# Editing a minibinder against a putative restriction endonuclease

Target sequence: MRDRIIVEYFQELRPPEGARAELLQGTIVIAPSSGAIHDGNVSAVVNQLPRTCWSGVTSQSVDMLEGSSVPVPDVVVAERAARVERGALMPSQAVTALVEVVCARSVYRDYLIKGSIYAAAKVPAYLIIDPVMAQCVLFTEPTGHGEDADYRCRRITAVGDSTPLEPVGIELDTSEFAVYENVRPHRYP

Starting binder: SKPLTPEERLEAHKIYLESLKDQINAAIRDWEDLKAAGDTKGAITYYIILKNLIDEYQAIIDRLSQ

A model of the two together, with the target as the first chain:
Amino acid sequence: MRDRIIVEYFQELRPPEGARAELLQGTIVIAPSSGAIHDGNVSAVVNQLPRTCWSGVTSQSVDMLEGSSVPVPDVVVAERAARVERGALMPSQAVTALVEVVCARSVYRDYLIKGSIYAAAKVPAYLIIDPVMAQCVLFTEPTGHGEDADYRCRRITAVGDSTPLEPVGIELDTSEFAVYENVRPHRYP
Amino acid sequence: SKPLTPEERLEAHKIYLESLKDQINAAIRDWEDLKAAGDTKGAITYYIILKNLIDEYQAIIDRLSQ
Repeated sequence: MRDRIIVEYFQELRPPEGARAELLQGTIVIAPSSGAIHDGNVSAVVNQLPRTCWSGVTSQSVDMLEGSSVPVPDVVVAERAARVERGALMPSQAVTALVEVVCARSVYRDYLIKGSIYAAAKVPAYLIIDPVMAQCVLFTEPTGHGEDADYRCRRITAVGDSTPLEPVGIELDTSEFAVYENVRPHRYP
Repeated sequence: SKPLTPEERLEAHKIYLESLKDQINAAIRDWEDLKAAGDTKGAITYYIILKNLIDEYQAIIDRLSQ
């Protein structure tokens, strides 16, 4: 059997209408479509990226190369020259930062599963926008290998405060980020 | 890259079916917990997720029978 059969199979897959598919550590995960708060926060991040140097791509599949993972992060931040054609996989080495916007159903996946995957791929920065807890969490300094990979550093800021997006070299204005009201808190990070 | 062989595709289908079964079981547990907590909106959301997972599971089963 070839090494990356599940990755090739995943690329042929057509997810159910109204759902999205990701390949996470060899497992094809089906998630529902996002809502207005999620999509608005994604747009708010993309709109702040300096377009002369950076691209912020939504719906971009990233090949993590090791561990049979092809996530579709909410925003993939890369230098403009690193963009790929629509429908192609972007290699993780071309990624400068990844952004995920959390909802109540994705907390474990975004904080733990994707945190490990992105660190293992040596993605320099992983930013979580968390409208459930009204916080932003920036993970940097990926270390370790495989399932033991983690980010060495984290920085938590409140929605409403400026939050850095390193190594992109900008400060995100989070004052217009929407948050959920009357929702059950979680304990992550 | 080469197209998957029939043997490779069968193996990938089985891997995917096991993943879908696990996700279905997890979604059922989450749906039951949300109902017990009285979270009607959450329960409806997980019902939709569950329907999507079951439909996909059946679609893959149908492909194996062809």

The target is a putative restriction endonuclease domain-containing protein from Actinomycetes, possibly a single domain of it. The site covers a helix (R4, I5, E8, Y9, E12), a loop (L13, R14, P16 to A19), a strand (T27 to A31) and loop residues P32, S33 and R105. The binder has 66 residues, with an opening loop and two helices.

All structures and binding effects here are computed estimates, not measurements. Each variant is compared with the working design, the best so far. Edit positions always belong to the binder.

## Variant 1

The edits are L to W at position 4, E to Y at 7 and N to Y at 52. Loop residue L4 rests on target I5 and Y9, while E7 grazes target M1 and N52 skims the target's P16 loop.

Relative to the working design, predicted binding deteriorates sharply. No reliable pose emerges. The added rings may crowd the interface, and the edits are dropped.

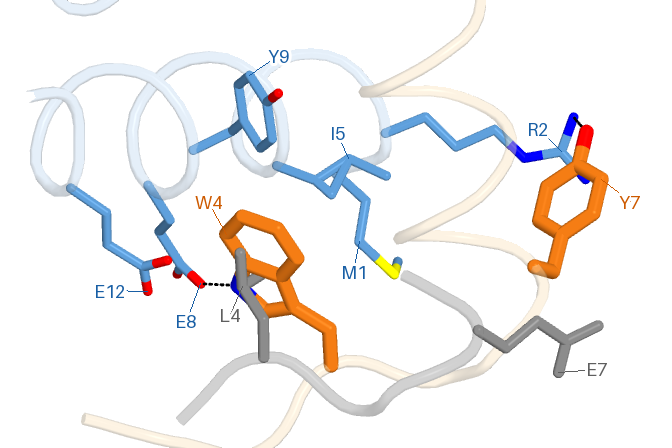
L to W at 4 and E to Y at 7 near target M1, I5 and Y9, with old side chains gray, new ones orange and target residues blue. Throughout, dashed lines are the polar contacts of just the one model drawn; a bond that most other predictions lack is treated as absent in the text.

## Variant 2

The edits are K to R at position 2 and R to K at 9. The K2 backbone hydrogen-bonds to target R2, and R9, in helix 1, forms a salt bridge with target E12.

Once these are introduced, the binder is predicted to bind far more weakly. The pose shifts, both contacts vanish, and binder E8 loses its salt bridge to target R2. Charge is conserved, so side-chain geometry probably matters. Neither edit stays.

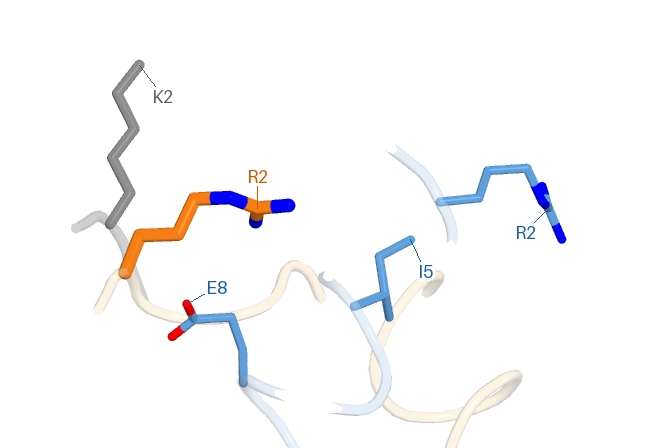
K to R at 2, beside target R2, I5 and E8.

## Variant 3

The edits are P to Y at position 3, Q to K at 23 and Y to D at 46. The P3 backbone hydrogen-bonds to target R2, Q23 bonds to the backbone of target I28 and I30, and Y46 lies against target R105.

Logged against the working design, the prediction is far worse, with no dependable pose. One possible cause is that lysine cannot both donate and accept hydrogen bonds along the strand, as glutamine can. All are discarded.

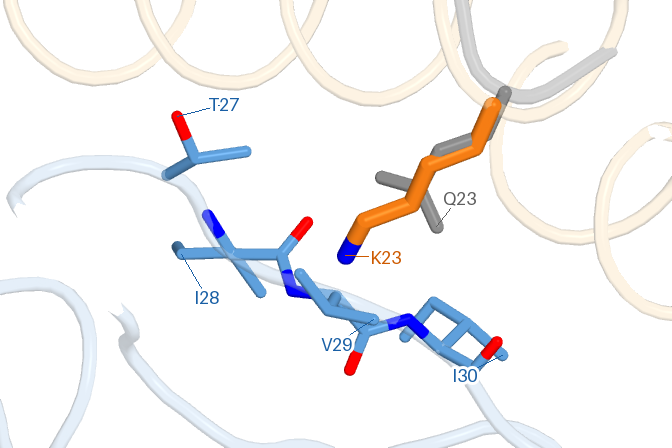
Q to K at 23, overlaid on the earlier pose beside target T27 to I30.

## Variant 4

The edits are E to F at position 7, R to N at 9 and Y to M at 16. E7 brushes target M1, R9 pairs with target E12, and Y16 sits among target Y9, L13, I28 and I30.

The variant is predicted to lose much of its affinity, and its placement is uncertain. Removing a salt bridge and a central ring together could explain this. The working design stands.

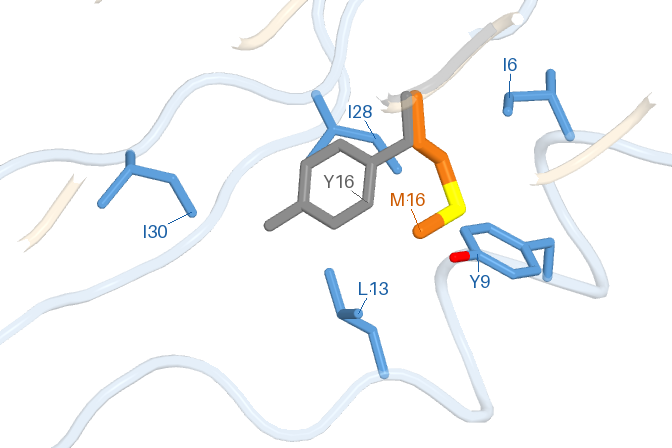
Y to M at 16, overlaid on the earlier pose among target Y9, L13, I28 and I30.

## Variant 5

The edits are P to D at position 3 and E to Y at 8. P3 makes its backbone bond to target R2, while binder E8 pairs with that arginine and touches target M1 and I5.

Computed binding deteriorates steeply, leaving no credible pose. Tyrosine cannot replace the acid's charge, and losing proline may loosen the loop. Both edits are dropped.

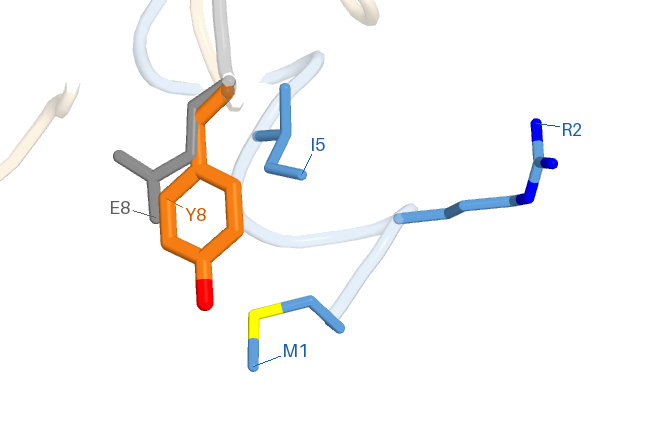
E to Y at 8, near target M1, R2 and I5.

## Variant 6

The edits are E to D at position 8, A to V at 12 and T to N at 45. Binder E8 contacts target M1, R2 and I5, A12 lies against target Y9, and T45 grazes target R105.

With these in place, the binder is expected to be much weaker. D8 retains only target I5, V12 still meets target Y9, and N45 finds no stable partner. The shorter acid may not reach the arginine. Nothing carries forward.

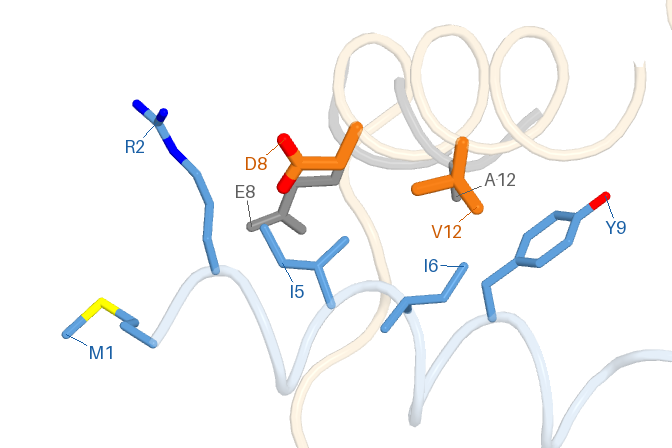
A to V at 12 and E to D at 8, near target R2, I5 and Y9.

## Variant 7

The edits are H to L at position 13 and S to F at 19, both in helix 1. H13 touches and hydrogen-bonds to target Y9, and S19 bonds to the backbone of target I28.

Against the working design, the prediction comes out far worse, without a trustworthy pose. L13 may miss the hydrogen bond, or F19 may be too bulky beside the strand. Both are discarded.

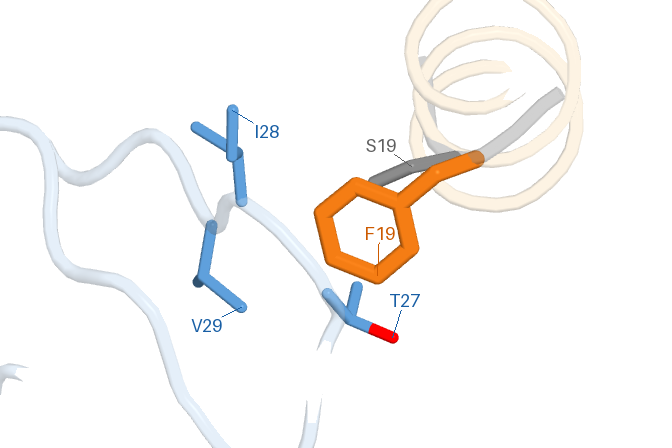
S to F at 19, overlaid on the earlier pose beside target T27, I28 and V29.

## Variant 8

The edits are S to L at position 19, L to V at 20 and I to L at 49. S19 bonds to the target I28 backbone, L20 grazes target I30, and I49, in helix 2, contacts target P32 and R105.

The variant gains predicted affinity and becomes the working design. L19 packs against target I28, V20 still skims target I30, and L49 keeps only target P32. Binder S1 now hydrogen-bonds to target E8 and the K2 backbone to target R4, while binder E8 releases target R2. Hydrophobic contact at 19 plausibly helps, though no edit is isolated.

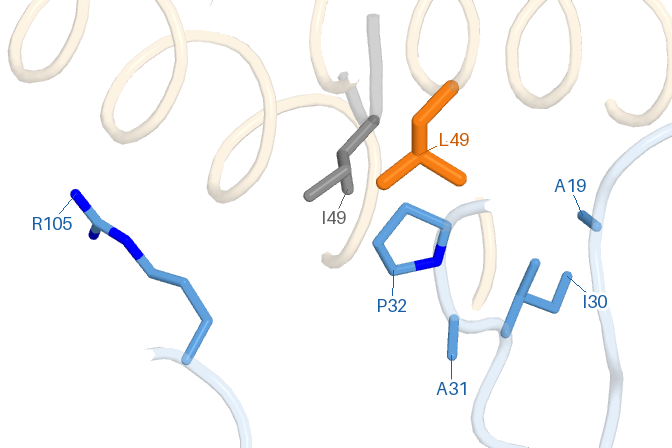
I to L at 49, near target I30, P32 and R105.

## Variant 9

The edits are R to E at position 9, A to K at 12 and Y to L at 16. R9 pairs with target E12, A12 meets target Y9, and Y16 covers the hydrophobic patch around target L13 and I28.

Relative to the working design, modelled binding deteriorates greatly, and no convincing pose remains. E9 may repel target E12, K12 may crowd target Y9, and L16 may underfill the patch. None is kept.

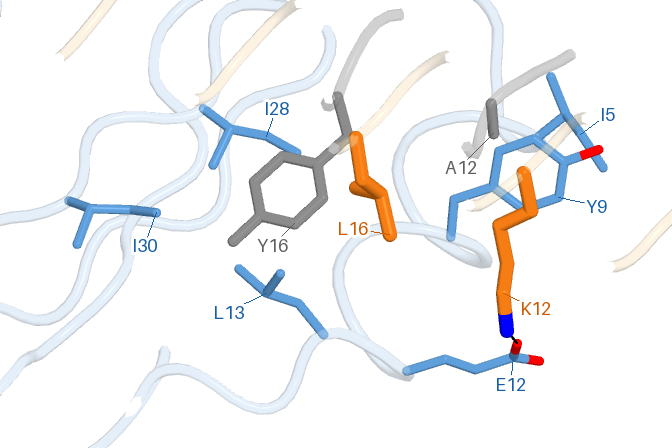
Y to L at 16 and A to K at 12, near target Y9, L13, I28 and I30.

## Variant 10

The edit is E to M at position 56, in helix 2, where glutamate leans on target P16.

Once it is introduced, the binder is predicted to be weaker. M56 reaches target L13, P16 and I30. Binder I15 and Y16 gain contact with target I6, but Y16 leaves target I30. Methionine may be displacing the ring, so added hydrophobic contact need not help. E56 stays.

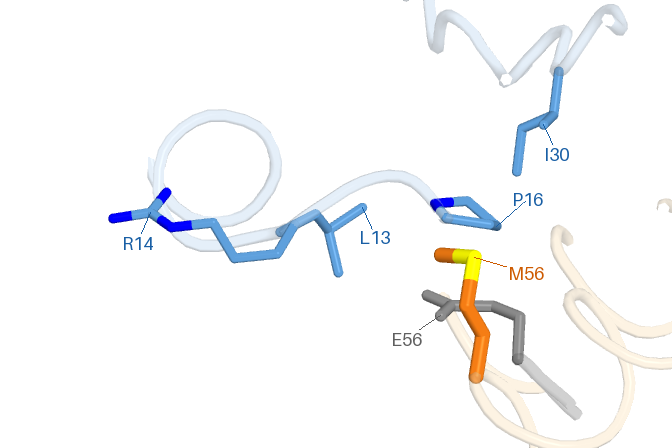
E to M at 56, among target L13, P16 and I30.

## Variant 11

The edit is N to Q at position 52, in helix 2. In the working design, N52 hydrogen-bonds to the backbone of target E17.

The prediction is logged as better. Q52 preserves that bond and also packs against target P16, probably because its extra methylene adds reach while keeping the amide. This becomes the working design.

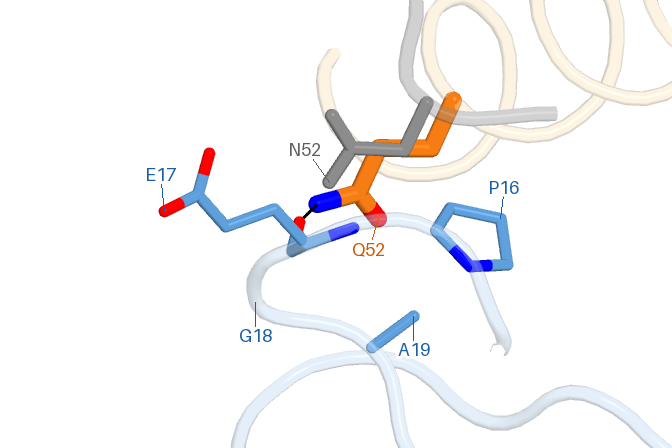
N to Q at 52, beside target P16 to A19.

## Variant 12

The edits are H to D at position 13 and L to F at 34, both in helix 1. H13 touches and hydrogen-bonds to target Y9, while L34 has no lasting target contact.

The variant is computed to gain affinity. D13 maintains both interactions, F34 lies against target R105, and binder R63 gains a hydrogen bond to target Y9. A cation–π contact at 34 or better bonding around the tyrosine could be responsible. Both edits enter the working design.

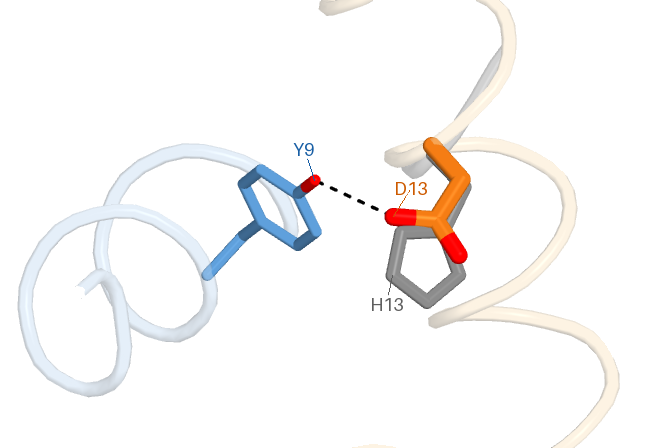
H to D at 13, beside target Y9.

## Variant 13

The edit is E to A at position 8. Binder E8 now forms a salt bridge with target R4 and rests on target I5.

Relative to the working design, predicted binding deteriorates. A8 only grazes target I5, and the K2 backbone loses its bond to target R4. The glutamate probably holds that arginine in place for the opening loop. E8 is retained.

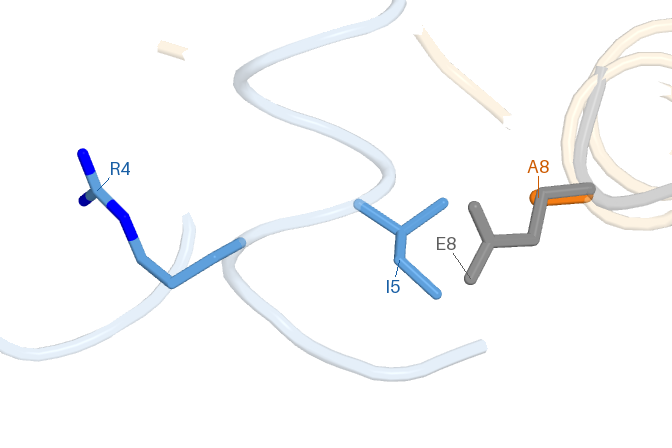
E to A at 8, near target R4 and I5.

## Variant 14

The edit is L to S at position 4, where leucine nestles against target I5, E8 and Y9.

With serine introduced, the binder is predicted to be far weaker. It adopts another pose, and S4 has no consistent partner. This lone edit suggests that leucine is a hydrophobic anchor. L4 stays.

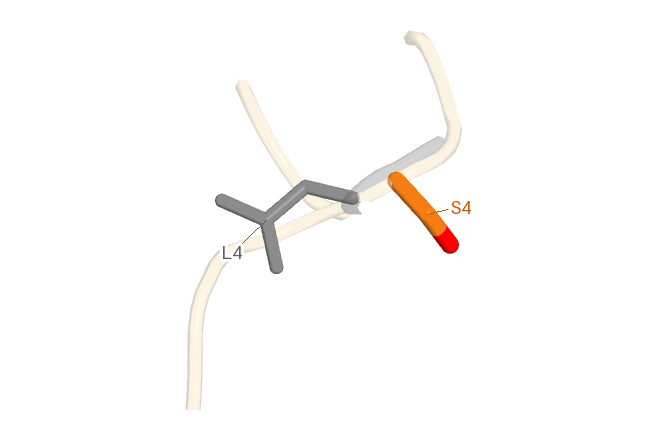
L to S at 4, with the old binder overlaid on the new pose and no target residue near enough to draw.

## Variant 15

The edits are A to R at position 12, Q to R at 23 and T to V at 45. A12 meets target Y9, Q23 bonds to the target I28 and I30 backbone, and T45 touches target P32.

Logged against the working design, the prediction is much worse. In a different pose, R12 meets target I5, R23 contacts target Y9, L13 and I28, and V45 skims the target's P16 loop. The long arginines probably fit the original pose poorly. The edits are dropped.

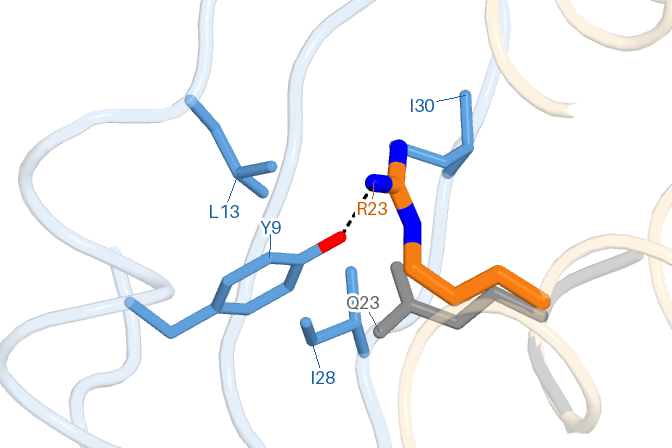
Q to R at 23 near target Y9, L13, I28 and I30, with the old binder overlaid on the new pose.

## Variant 16

The edits are A to V at position 12, F to M at 34 and E to D at 56. The old residues rest on target Y9, R105 and P16, respectively.

The variant is expected to lose a great deal of affinity. The binder docks differently: V12 has no stable contact, M34 grazes target I30, P32 and R105, and D56 hydrogen-bonds to target Y9. These contacts do not reveal which edit is responsible. None is kept.

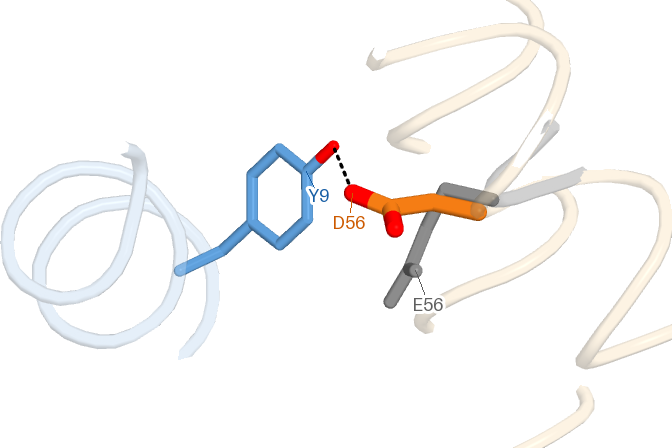
E to D at 56 beside target Y9, with the old binder overlaid on the new pose.

## The final design

The best design is variant 12: SKPLTPEERLEADKIYLELVKDQINAAIRDWEDFKAAGDTKGAITYYILLKQLIDEYQAIIDRLSQ

It carries H to D at 13, S to L at 19, L to V at 20, L to F at 34, I to L at 49 and N to Q at 52. Its predicted binding is far better than the start's, and its interface is modelled with confidence.

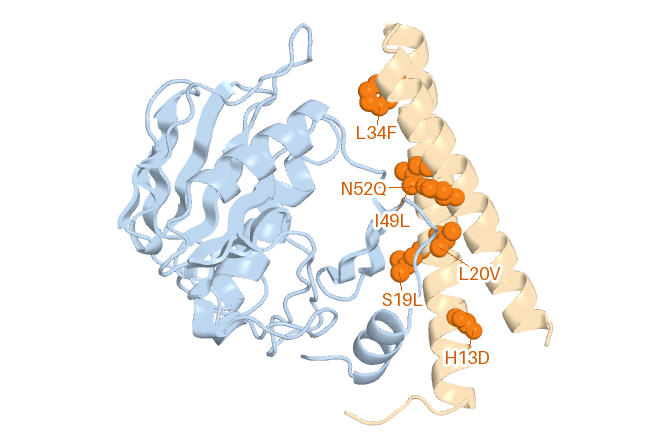
The final complex, with the target pale blue, the binder pale orange and side chains that differ from the start as orange spheres.

## What this target wants

Along the target helix, the predictions favor a leucine at binder position 4 and a glutamate at 8 that reaches target R4, both supported by single edits. Combined edits suggest keeping arginine at 9 for target E12, with a small residue at 12 and a hydrogen-bonding one at 13 against target Y9.

At the strand, the favored arrangement has Y16, L19 and L53 covering hydrophobic side chains while the Q23 amide bonds to the backbone. Glutamine at 52 suits target P16 and E17, also on single-edit evidence. Farther along, binder T45 and L49 meet target P32, and aromatic F34 and Y46 join acidic D30 and D33 around target R105.

The predictions argue against serine at 4, alanine at 8 and methionine at 56. Larger residues at 12, basic residues at 23 and replacements for R9 or Y16 also look risky, although each was tried only alongside other edits.